# Editing an antibody Fv against HPr

The starting design is an antibody Fv that sits across a strand and a helix of its target, the bacterial phosphocarrier protein HPr. Every structure and outcome here is computed, and no binding has been measured.

Target: MYLEVVITNGHGLHARPAAELVERIARFDAGVQIEVGDKAASAASIMSLLALGASPGHTARITSDGPDAEEAMNAVVAVLTEDS

Starting design: VH: EVQLVESGGGLVQPGGSLRLSCAASGFKSILYSYNWVRQAPGKGLEWVGEIKQKSSSVTTHYAESVKGRFTISRDDSKNSLYLQMNSLKTEDTAVYYCARVLNYVIIRGSGGLNAMPWGQGTTVTVSS VL: DIVMTQTPLSLSVTPGQPASISCKSSQSLLNRYGNTLLNWVLQKPGQSPQRLIYEASNRASGVPDRFSGSGSGTDFTLKISRVEAEDVGVYYCMQNLRPLTFGQGTKLEIK

Modelled complex:
Amino acid sequence: MYLEVVITNGHGLHARPAAELVERIARFDAGVQIEVGDKAASAASIMSLLALGASPGHTARITSDGPDAEEAMNAVVAVLTEDS
Amino acid sequence: EVQLVESGGGLVQPGGSLRLSCAASGFKSILYSYNWVRQAPGKGLEWVGEIKQKSSSVTTHYAESVKGRFTISRDDSKNSLYLQMNSLKTEDTAVYYCARVLNYVIIRGSGGLNAMPWGQGTTVTVSS
Amino acid sequence: DIVMTQTPLSLSVTPGQPASISCKSSQSLLNRYGNTLLNWVLQKPGQSPQRLIYEASNRASGVPDRFSGSGSGTDFTLKISRVEAEDVGVYYCMQNLRPLTFGQGTKLEIK
Repeated sequence: MYLEVVITNGHGLHARPAAELVERIARFDAGVQIEVGDKAASAASIMSLLALGASPGHTARITSDGPDAEEAMNAVVAVLTEDS
Repeated sequence: EVQLVESGGGLVQPGGSLRLSCAASGFKSILYSYNWVRQAPGKGLEWVGEIKQKSSSVTTHYAESVKGRFTISRDDSKNSLYLQMNSLKTEDTAVYYCARVLNYVIIRGSGGLNAMPWGQGTTVTVSS
Repeated sequence: DIVMTQTPLSLSVTPGQPASISCKSSQSLLNRYGNTLLNWVLQKPGQSPQRLIYEASNRASGVPDRFSGSGSGTDFTLKISRVEAEDVGVYYCMQNLRPLTFGQGTKLEIK
């Protein structure tokens, strides 16, 4: 499954939101990938997430596969849109 | 398959109160706003109010015709939302639907994530 | 509130003929991200509403290709290329840029 969402979290995917995302995704049986522009990252890798350069106002494409794909998707959207 | 089921409709006198329920699978989703929409006999669809997740909190908005009289709430443990209707008037007589709508921050999504399910409706009659 | 105005309010159509319904909004339905938040909803007799079109021109899953939506800004059109008996009901335009508002409805009947 996939979503395209606008990043409205004022910090984008800086260190704290990225660390939170990795932690939240770890409890789900799902493969999650986030694309911003021409860059992509696994949501399991904080280094890859930071390298995306995701900022407020950017569009993210999120793919999620596996038994917990929907729960993982909700967690990603929650982080990307937190405090908006 | 996402299903919404309304219940709690009935006959009530003007000035009375009634509580409607909407049971929905997957109700915790930040992706959607959940809406109450009503239809008076022989009339069109009228929005009543919404409840949506914003970060860790929940926000509500209401139509002017019901503001101050109606309250939307949710119980995540029961996957349900509620419409508490107070100070009911005869013009509140309608079939009440709940409906799920994708939040504006979601540009698009695959398959069923983009669906807009409606419940079957529950009838409220306000009459003396 | 965003006011949605539909015309006509009633249509009587011979089976196999086309139908067209207009919807005008009191303000642009284009959000800041480039999406047009206009929907078309059908309520068949005795049934709950169901969405036919989202984002002005995209058919919802399972909607026949004889239904098409078009328009931008404040002016929108729903077309049915060949009306079938199962298409009877009331058609509403609906916006979700702000709290939902609906057009008055267009009742489609077979003559």

Binder residues carry H: for the heavy chain or L: for the light chain, and target residues have no prefix. Numbering runs sequentially along each chain.

CDR-H3 lies along the target's first strand. H:I107 and H:R108 form backbone-to-backbone hydrogen bonds with E4, H:S110 does so with Y2, and H:R108 adds a salt bridge to E4. H:I106 and H:L113 rest against L3. On the helix, CDR-H1 sets H:I30 and H:L31 against V77, while H:S29 hydrogen-bonds to N74. At the margins, H:S55 meets E82 and L:Y33 meets V6.

Each trial edits the incumbent, the best design so far, and is compared with it.

## Trial 1

With H:V105->L, H:I107->Y and H:S110->F, predicted binding is reduced. In the incumbent, H:V105 grazes V5 and V6, H:I107 fits against E4, V5, V6 and T59, and H:S110 bonds to the backbone of Y2. Three larger side chains may crowd this strand pairing, but the variant has no reliable pose to confirm it. The starting design stays.

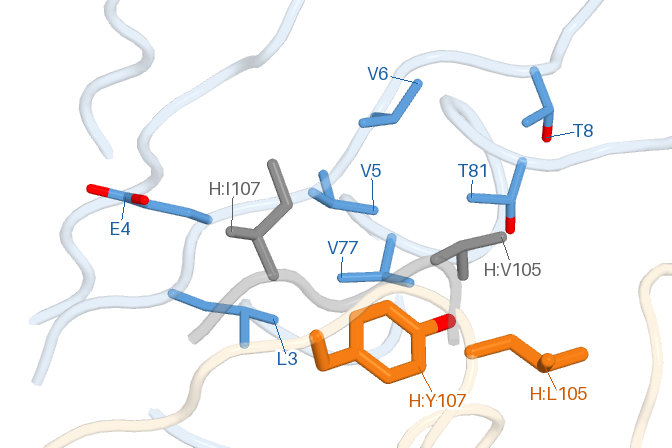
H:I107->Y and H:V105->L near E4, V5, V6 and T81, with old side chains gray, new ones orange and target residues blue. In every panel, a dashed line is a polar contact in that particular model; the text goes by what most predictions agree on, which may be fewer bonds.

## Trial 2

The single edit H:G109->A improves predicted binding. Glycine and alanine both only brush Y2 and L3, so the contacts do not explain the gain. Alanine restricts the backbone more, and may steady the loop between the residues that pair with the target strand. This variant becomes the incumbent.

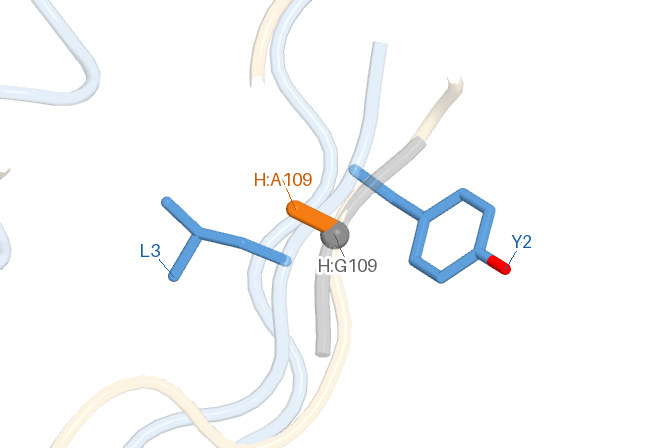
H:G109->A beside Y2 and L3.

## Trial 3

Combining H:I30->L, H:A109->D and H:L113->A gives a design that ranks far worse. It cannot be placed with confidence, so any explanation rests on the old contacts. The edits reshape the side chain on V77 and A78, put a charge near hydrophobic L3, and trim the leucine covering M1, L3 and E70. Any of these could cost packing, and none is kept.

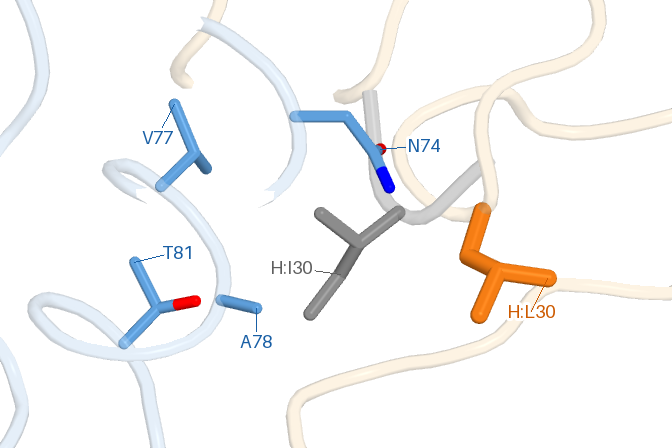
H:I30->L near N74, V77 and A78, with the variant laid onto the earlier design's pose.

## Trial 4

After H:Y32->K and H:S110->Y, predicted affinity falls sharply. In the incumbent, H:Y32 only skims E70, whereas H:S110 is hydrogen-bonded to the backbone of Y2. No dependable pose emerges, and both edits are dropped. As in trial 1, a ring at H:110 accompanies a loss, which suggests limited room, though neither trial tests it alone.

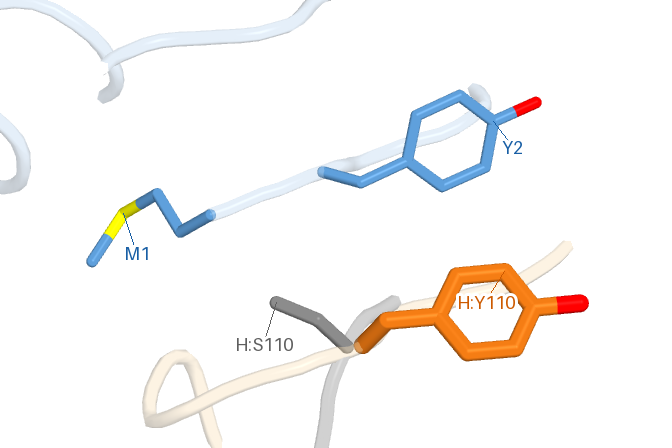
H:S110->Y beside M1 and Y2.

## Trial 5

The H:I106->G variant is predicted to bind more weakly. Isoleucine presses against L3, while glycine makes only faint contact with L3, E4 and V5. H:L113 also loses L3, and H:S55 loses a hydrogen bond to the D83 backbone. A new salt bridge from H:R100 to E70 does not compensate. The isoleucine, which stays, probably supplies both hydrophobic cover and support for the loop.

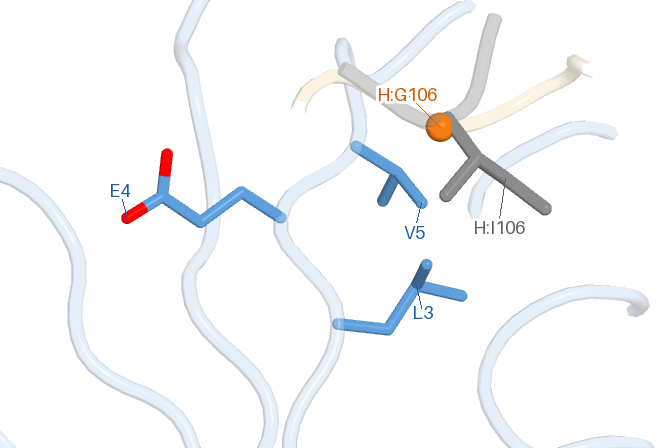
H:I106->G near L3, E4 and V5.

## Trial 6

Together, H:R108->K and H:G112->E raise predicted affinity. Lysine keeps the backbone bond to E4 but gives up arginine's salt bridge and its contact with Y2. Glutamate reaches M1, where glycine had no lasting contact. Elsewhere, H:S55 loses its bond to D83 and H:I107 leaves T59. The added contact with M1 may outweigh these losses, though the edits are not separated. Both are carried forward.

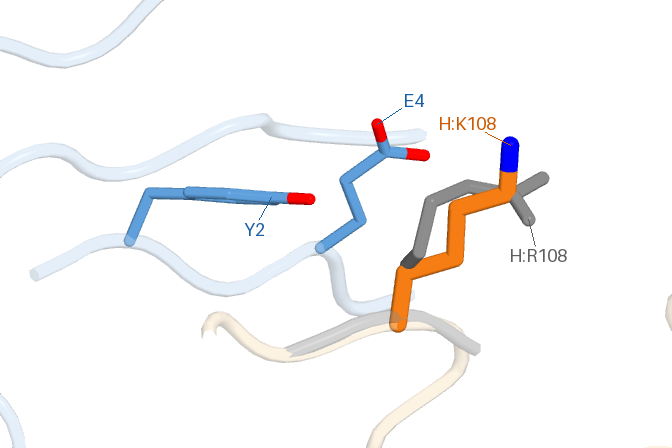
H:R108->K beside Y2 and E4.

## Trial 7

H:K52->R and the reversal H:K108->R leave predicted binding essentially unchanged. Neither residue at H:52 holds a target contact. Arginine at H:108 restores the salt bridge to E4 with no evident benefit, so the backbone bond that both residues make may matter more. The incumbent keeps both lysines.

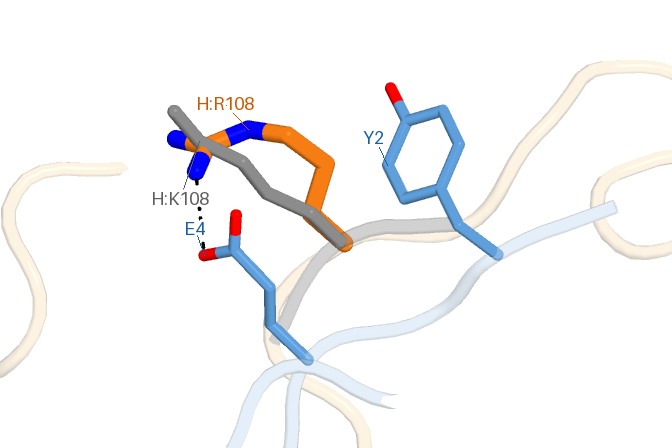
H:K108->R beside Y2 and E4.

## Trial 8

With H:S29->T, H:I106->E and L:R32->W, predicted binding is much weaker. Beforehand, H:S29 hydrogen-bonds to N74, H:I106 lies against L3, and L:R32 has no stable partner on the target. The variant's pose is uncertain, and it is discarded. A carboxylate against leucine is a plausible cause, since burying a charge is costly, but the other edits may contribute.

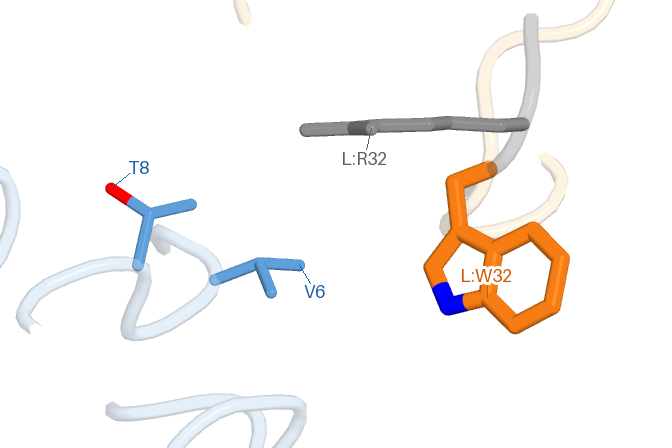
L:R32->W near V6 and T8, with the variant laid onto the earlier design's pose.

## Trial 9

The pair H:L31->Q and H:K108->M ranks far worse. The first edit puts a polar amide where leucine meets N74 and V77, and the second removes a positive charge beside acidic E4. Either could spoil the chemical match, and there is no trustworthy pose to distinguish them. Neither is kept.

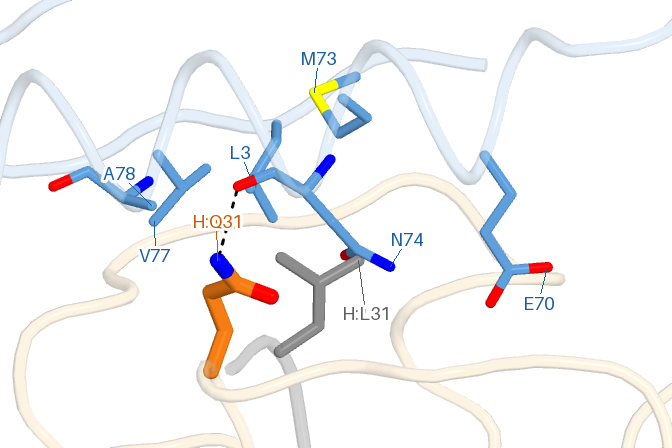
H:L31->Q among L3, M73, N74 and V77.

## Trial 10

A variant carrying H:I30->V, H:V101->L and L:P99->Y is predicted to bind more tightly. Valine preserves the backbone bond to N74 and the packing against V77 and A78. The other two positions have no steady contact with the target before or after. However, E70 gains a hydrogen bond from H:Y32 and a salt bridge from H:R100, suggesting that the edits reseat the loops indirectly. All three enter the incumbent.

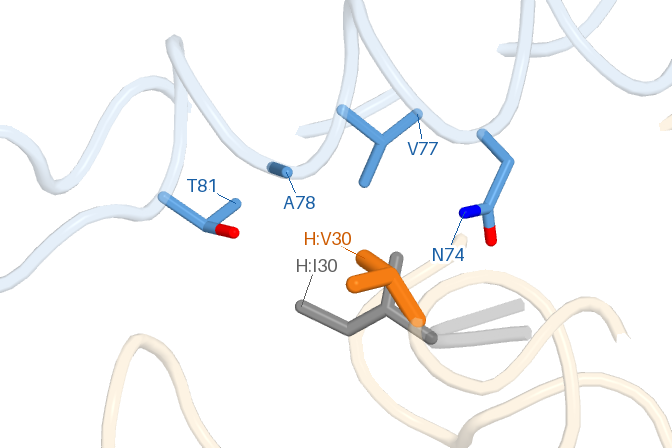
H:I30->V near N74, V77 and A78.

## Trial 11

Predicted binding is about the same after H:V105->K and L:L30->V. Valine at H:105 lightly touches E4, V5 and V6, whereas the longer lysine reaches T81 on the helix and hydrogen-bonds to it. L:30 makes no persistent target contact in either form. The new bond brings no net gain, and the incumbent stands.

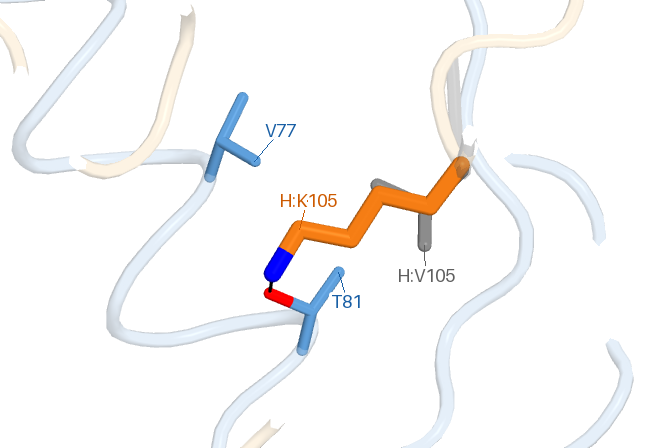
H:V105->K near V77 and T81.

## Trial 12

On its own, H:V105->K leaves predicted affinity level. Lysine again trades glancing strand contacts for packing and a hydrogen bond at T81, so the light-chain edit was apparently not masking a benefit. Ordering a flexible, well-hydrated side chain may cost about what the bond returns. The edit is not adopted here.

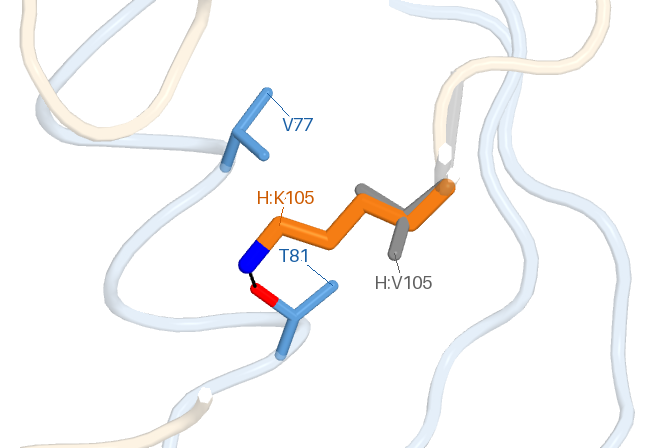
H:V105->K shown with V77 and T81.

## Trial 13

H:S55->E, H:V105->K and H:A115->K together rank about even with the incumbent. Glutamate replaces serine's bond to the D83 backbone with a contact that brings two negative charges close. H:K105 bonds to T81, and H:115 has no steady target contact either way. H:V30 gains packing against N74, while H:R100 loses its bridge to E70. These changes may cancel, and the incumbent remains.

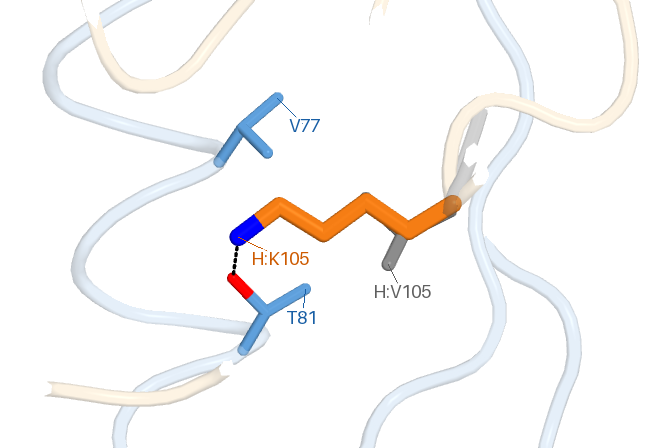
H:V105->K beside V77 and T81.

## Trial 14

The edit H:K28->G makes little difference to predicted binding. Lysine lies against E70, E71 and N74 and forms a salt bridge with E71, while glycine scarcely reaches N74. Neighboring H:S29 gains hydrogen bonds to N74, which may offset the loss. A residue with many contacts can thus be replaceable, though the incumbent retains this one.

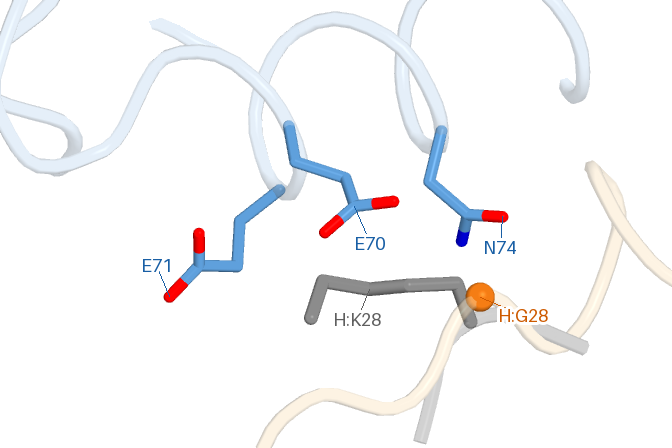
H:K28->G near E70, E71 and N74.

## Trial 15

With H:L31->S alone, predicted affinity falls steeply. Leucine nestles against M73, N74 and V77, and its backbone bonds to N74. Serine yields no convincing pose, probably because it is too small and polar to cover this patch. That reading also fits the loss with glutamine in trial 9. Leucine stays.

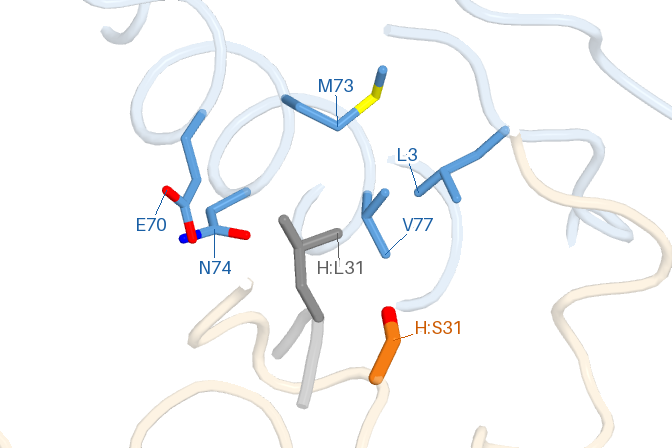
H:L31->S among L3, M73, N74 and V77.

## Trial 16

When H:S55->E, H:Y104->L and H:V105->K are combined, predicted binding is stronger. As in trial 13, H:E55 gives up a hydrogen bond and sits near the like charge of D83, H:K105 bonds to T81, and H:R100 loses its bridge to E70. The new ingredient is H:104, but neither tyrosine nor leucine there steadily touches the target, so the contacts leave the gain unexplained. An effect on loop shape is possible, though that edit is not isolated. All three are carried forward.

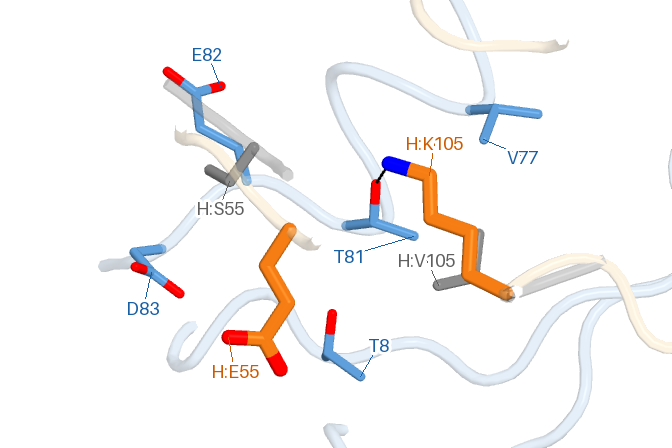
H:V105->K and H:S55->E near T81, E82 and D83.

## Trial 17

H:S110->F with L:Y33->M greatly reduces predicted binding. Phenylalanine still touches Y2 but loses serine's hydrogen bonds to it and the contact with M1. H:E112 also lets go of M1, and L:M33 lacks tyrosine's slight contact with V6. Disrupted strand pairing is the likelier cause, consistent with trials 1 and 4, although the light-chain edit may share in it. Both are dropped.

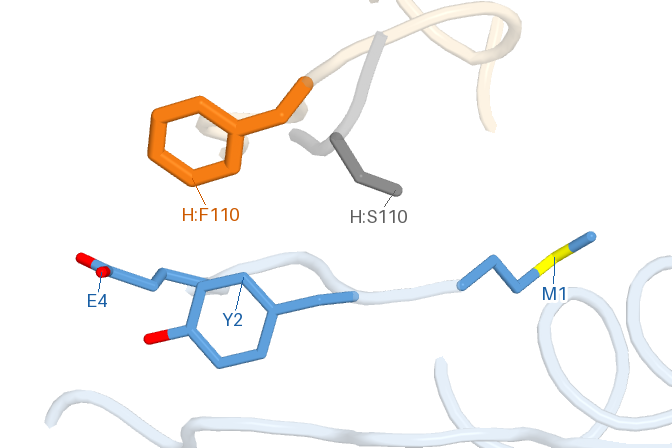
H:S110->F near M1, Y2 and E4.

## Trial 18

After H:A115->K, predicted binding is effectively unchanged. Neither alanine nor lysine makes a lasting target contact, so the added charge seems to find no partner on HPr. The incumbent keeps alanine.

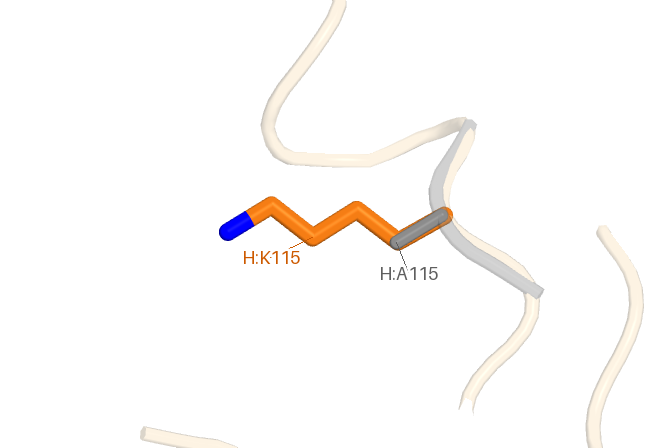
H:A115->K, with no target residue close enough to be drawn.

## The resulting design

The best design is the incumbent from trial 16: VH: EVQLVESGGGLVQPGGSLRLSCAASGFKSVLYSYNWVRQAPGKGLEWVGEIKQKESSVTTHYAESVKGRFTISRDDSKNSLYLQMNSLKTEDTAVYYCARLLNLKIIKASGELNAMPWGQGTTVTVSS VL: DIVMTQTPLSLSVTPGQPASISCKSSQSLLNRYGNTLLNWVLQKPGQSPQRLIYEASNRASGVPDRFSGSGSGTDFTLKISRVEAEDVGVYYCMQNLRYLTFGQGTKLEIK

It carries H:I30->V, H:S55->E, H:V101->L, H:Y104->L, H:V105->K, H:R108->K, H:G109->A, H:G112->E and L:P99->Y. It ranks far better than the start, and its interface is predicted with confidence.

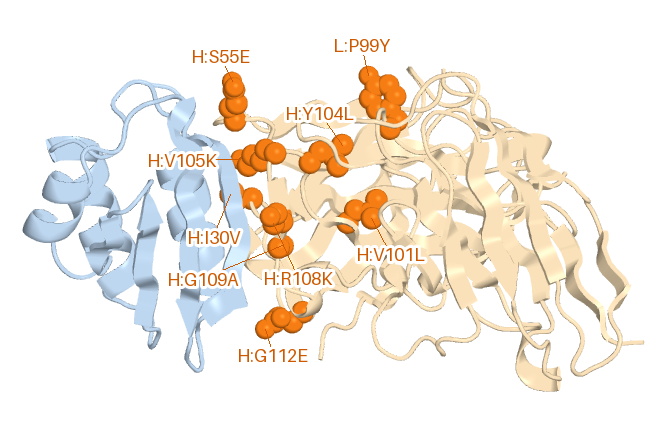
The whole final complex, with the target pale blue, the binder pale orange and side chains that differ from the start as orange spheres.

## What this target wants from a binder

The predictions favor a CDR-H3 that pairs with the target's first strand, through backbone bonds from H:107 and H:108 to E4 and from H:110 to Y2. Small, hydrogen-bonding serine suits H:110, and either lysine or arginine appears to serve at H:108. Around L3 they favor hydrophobic side chains, with isoleucine at H:106, leucine at H:113 and alanine over glycine at H:109. Glutamate at H:112 adds contact with M1.

On the helix, the predictions favor leucine at H:31 against M73 and V77, with valine or isoleucine at H:30 and backbone bonds to N74. Extra side-chain bonds to E4, E71 or T81 show little predicted benefit in themselves. Positions without direct contacts are worth exploring, since they feature in two of the improved combinations.

The changes to avoid are shrinking the hydrophobic anchors at H:31 and H:106 or making them polar. Aromatic rings at H:110 also look unfavorable: every variant with one ranks worse, although each carries other edits too.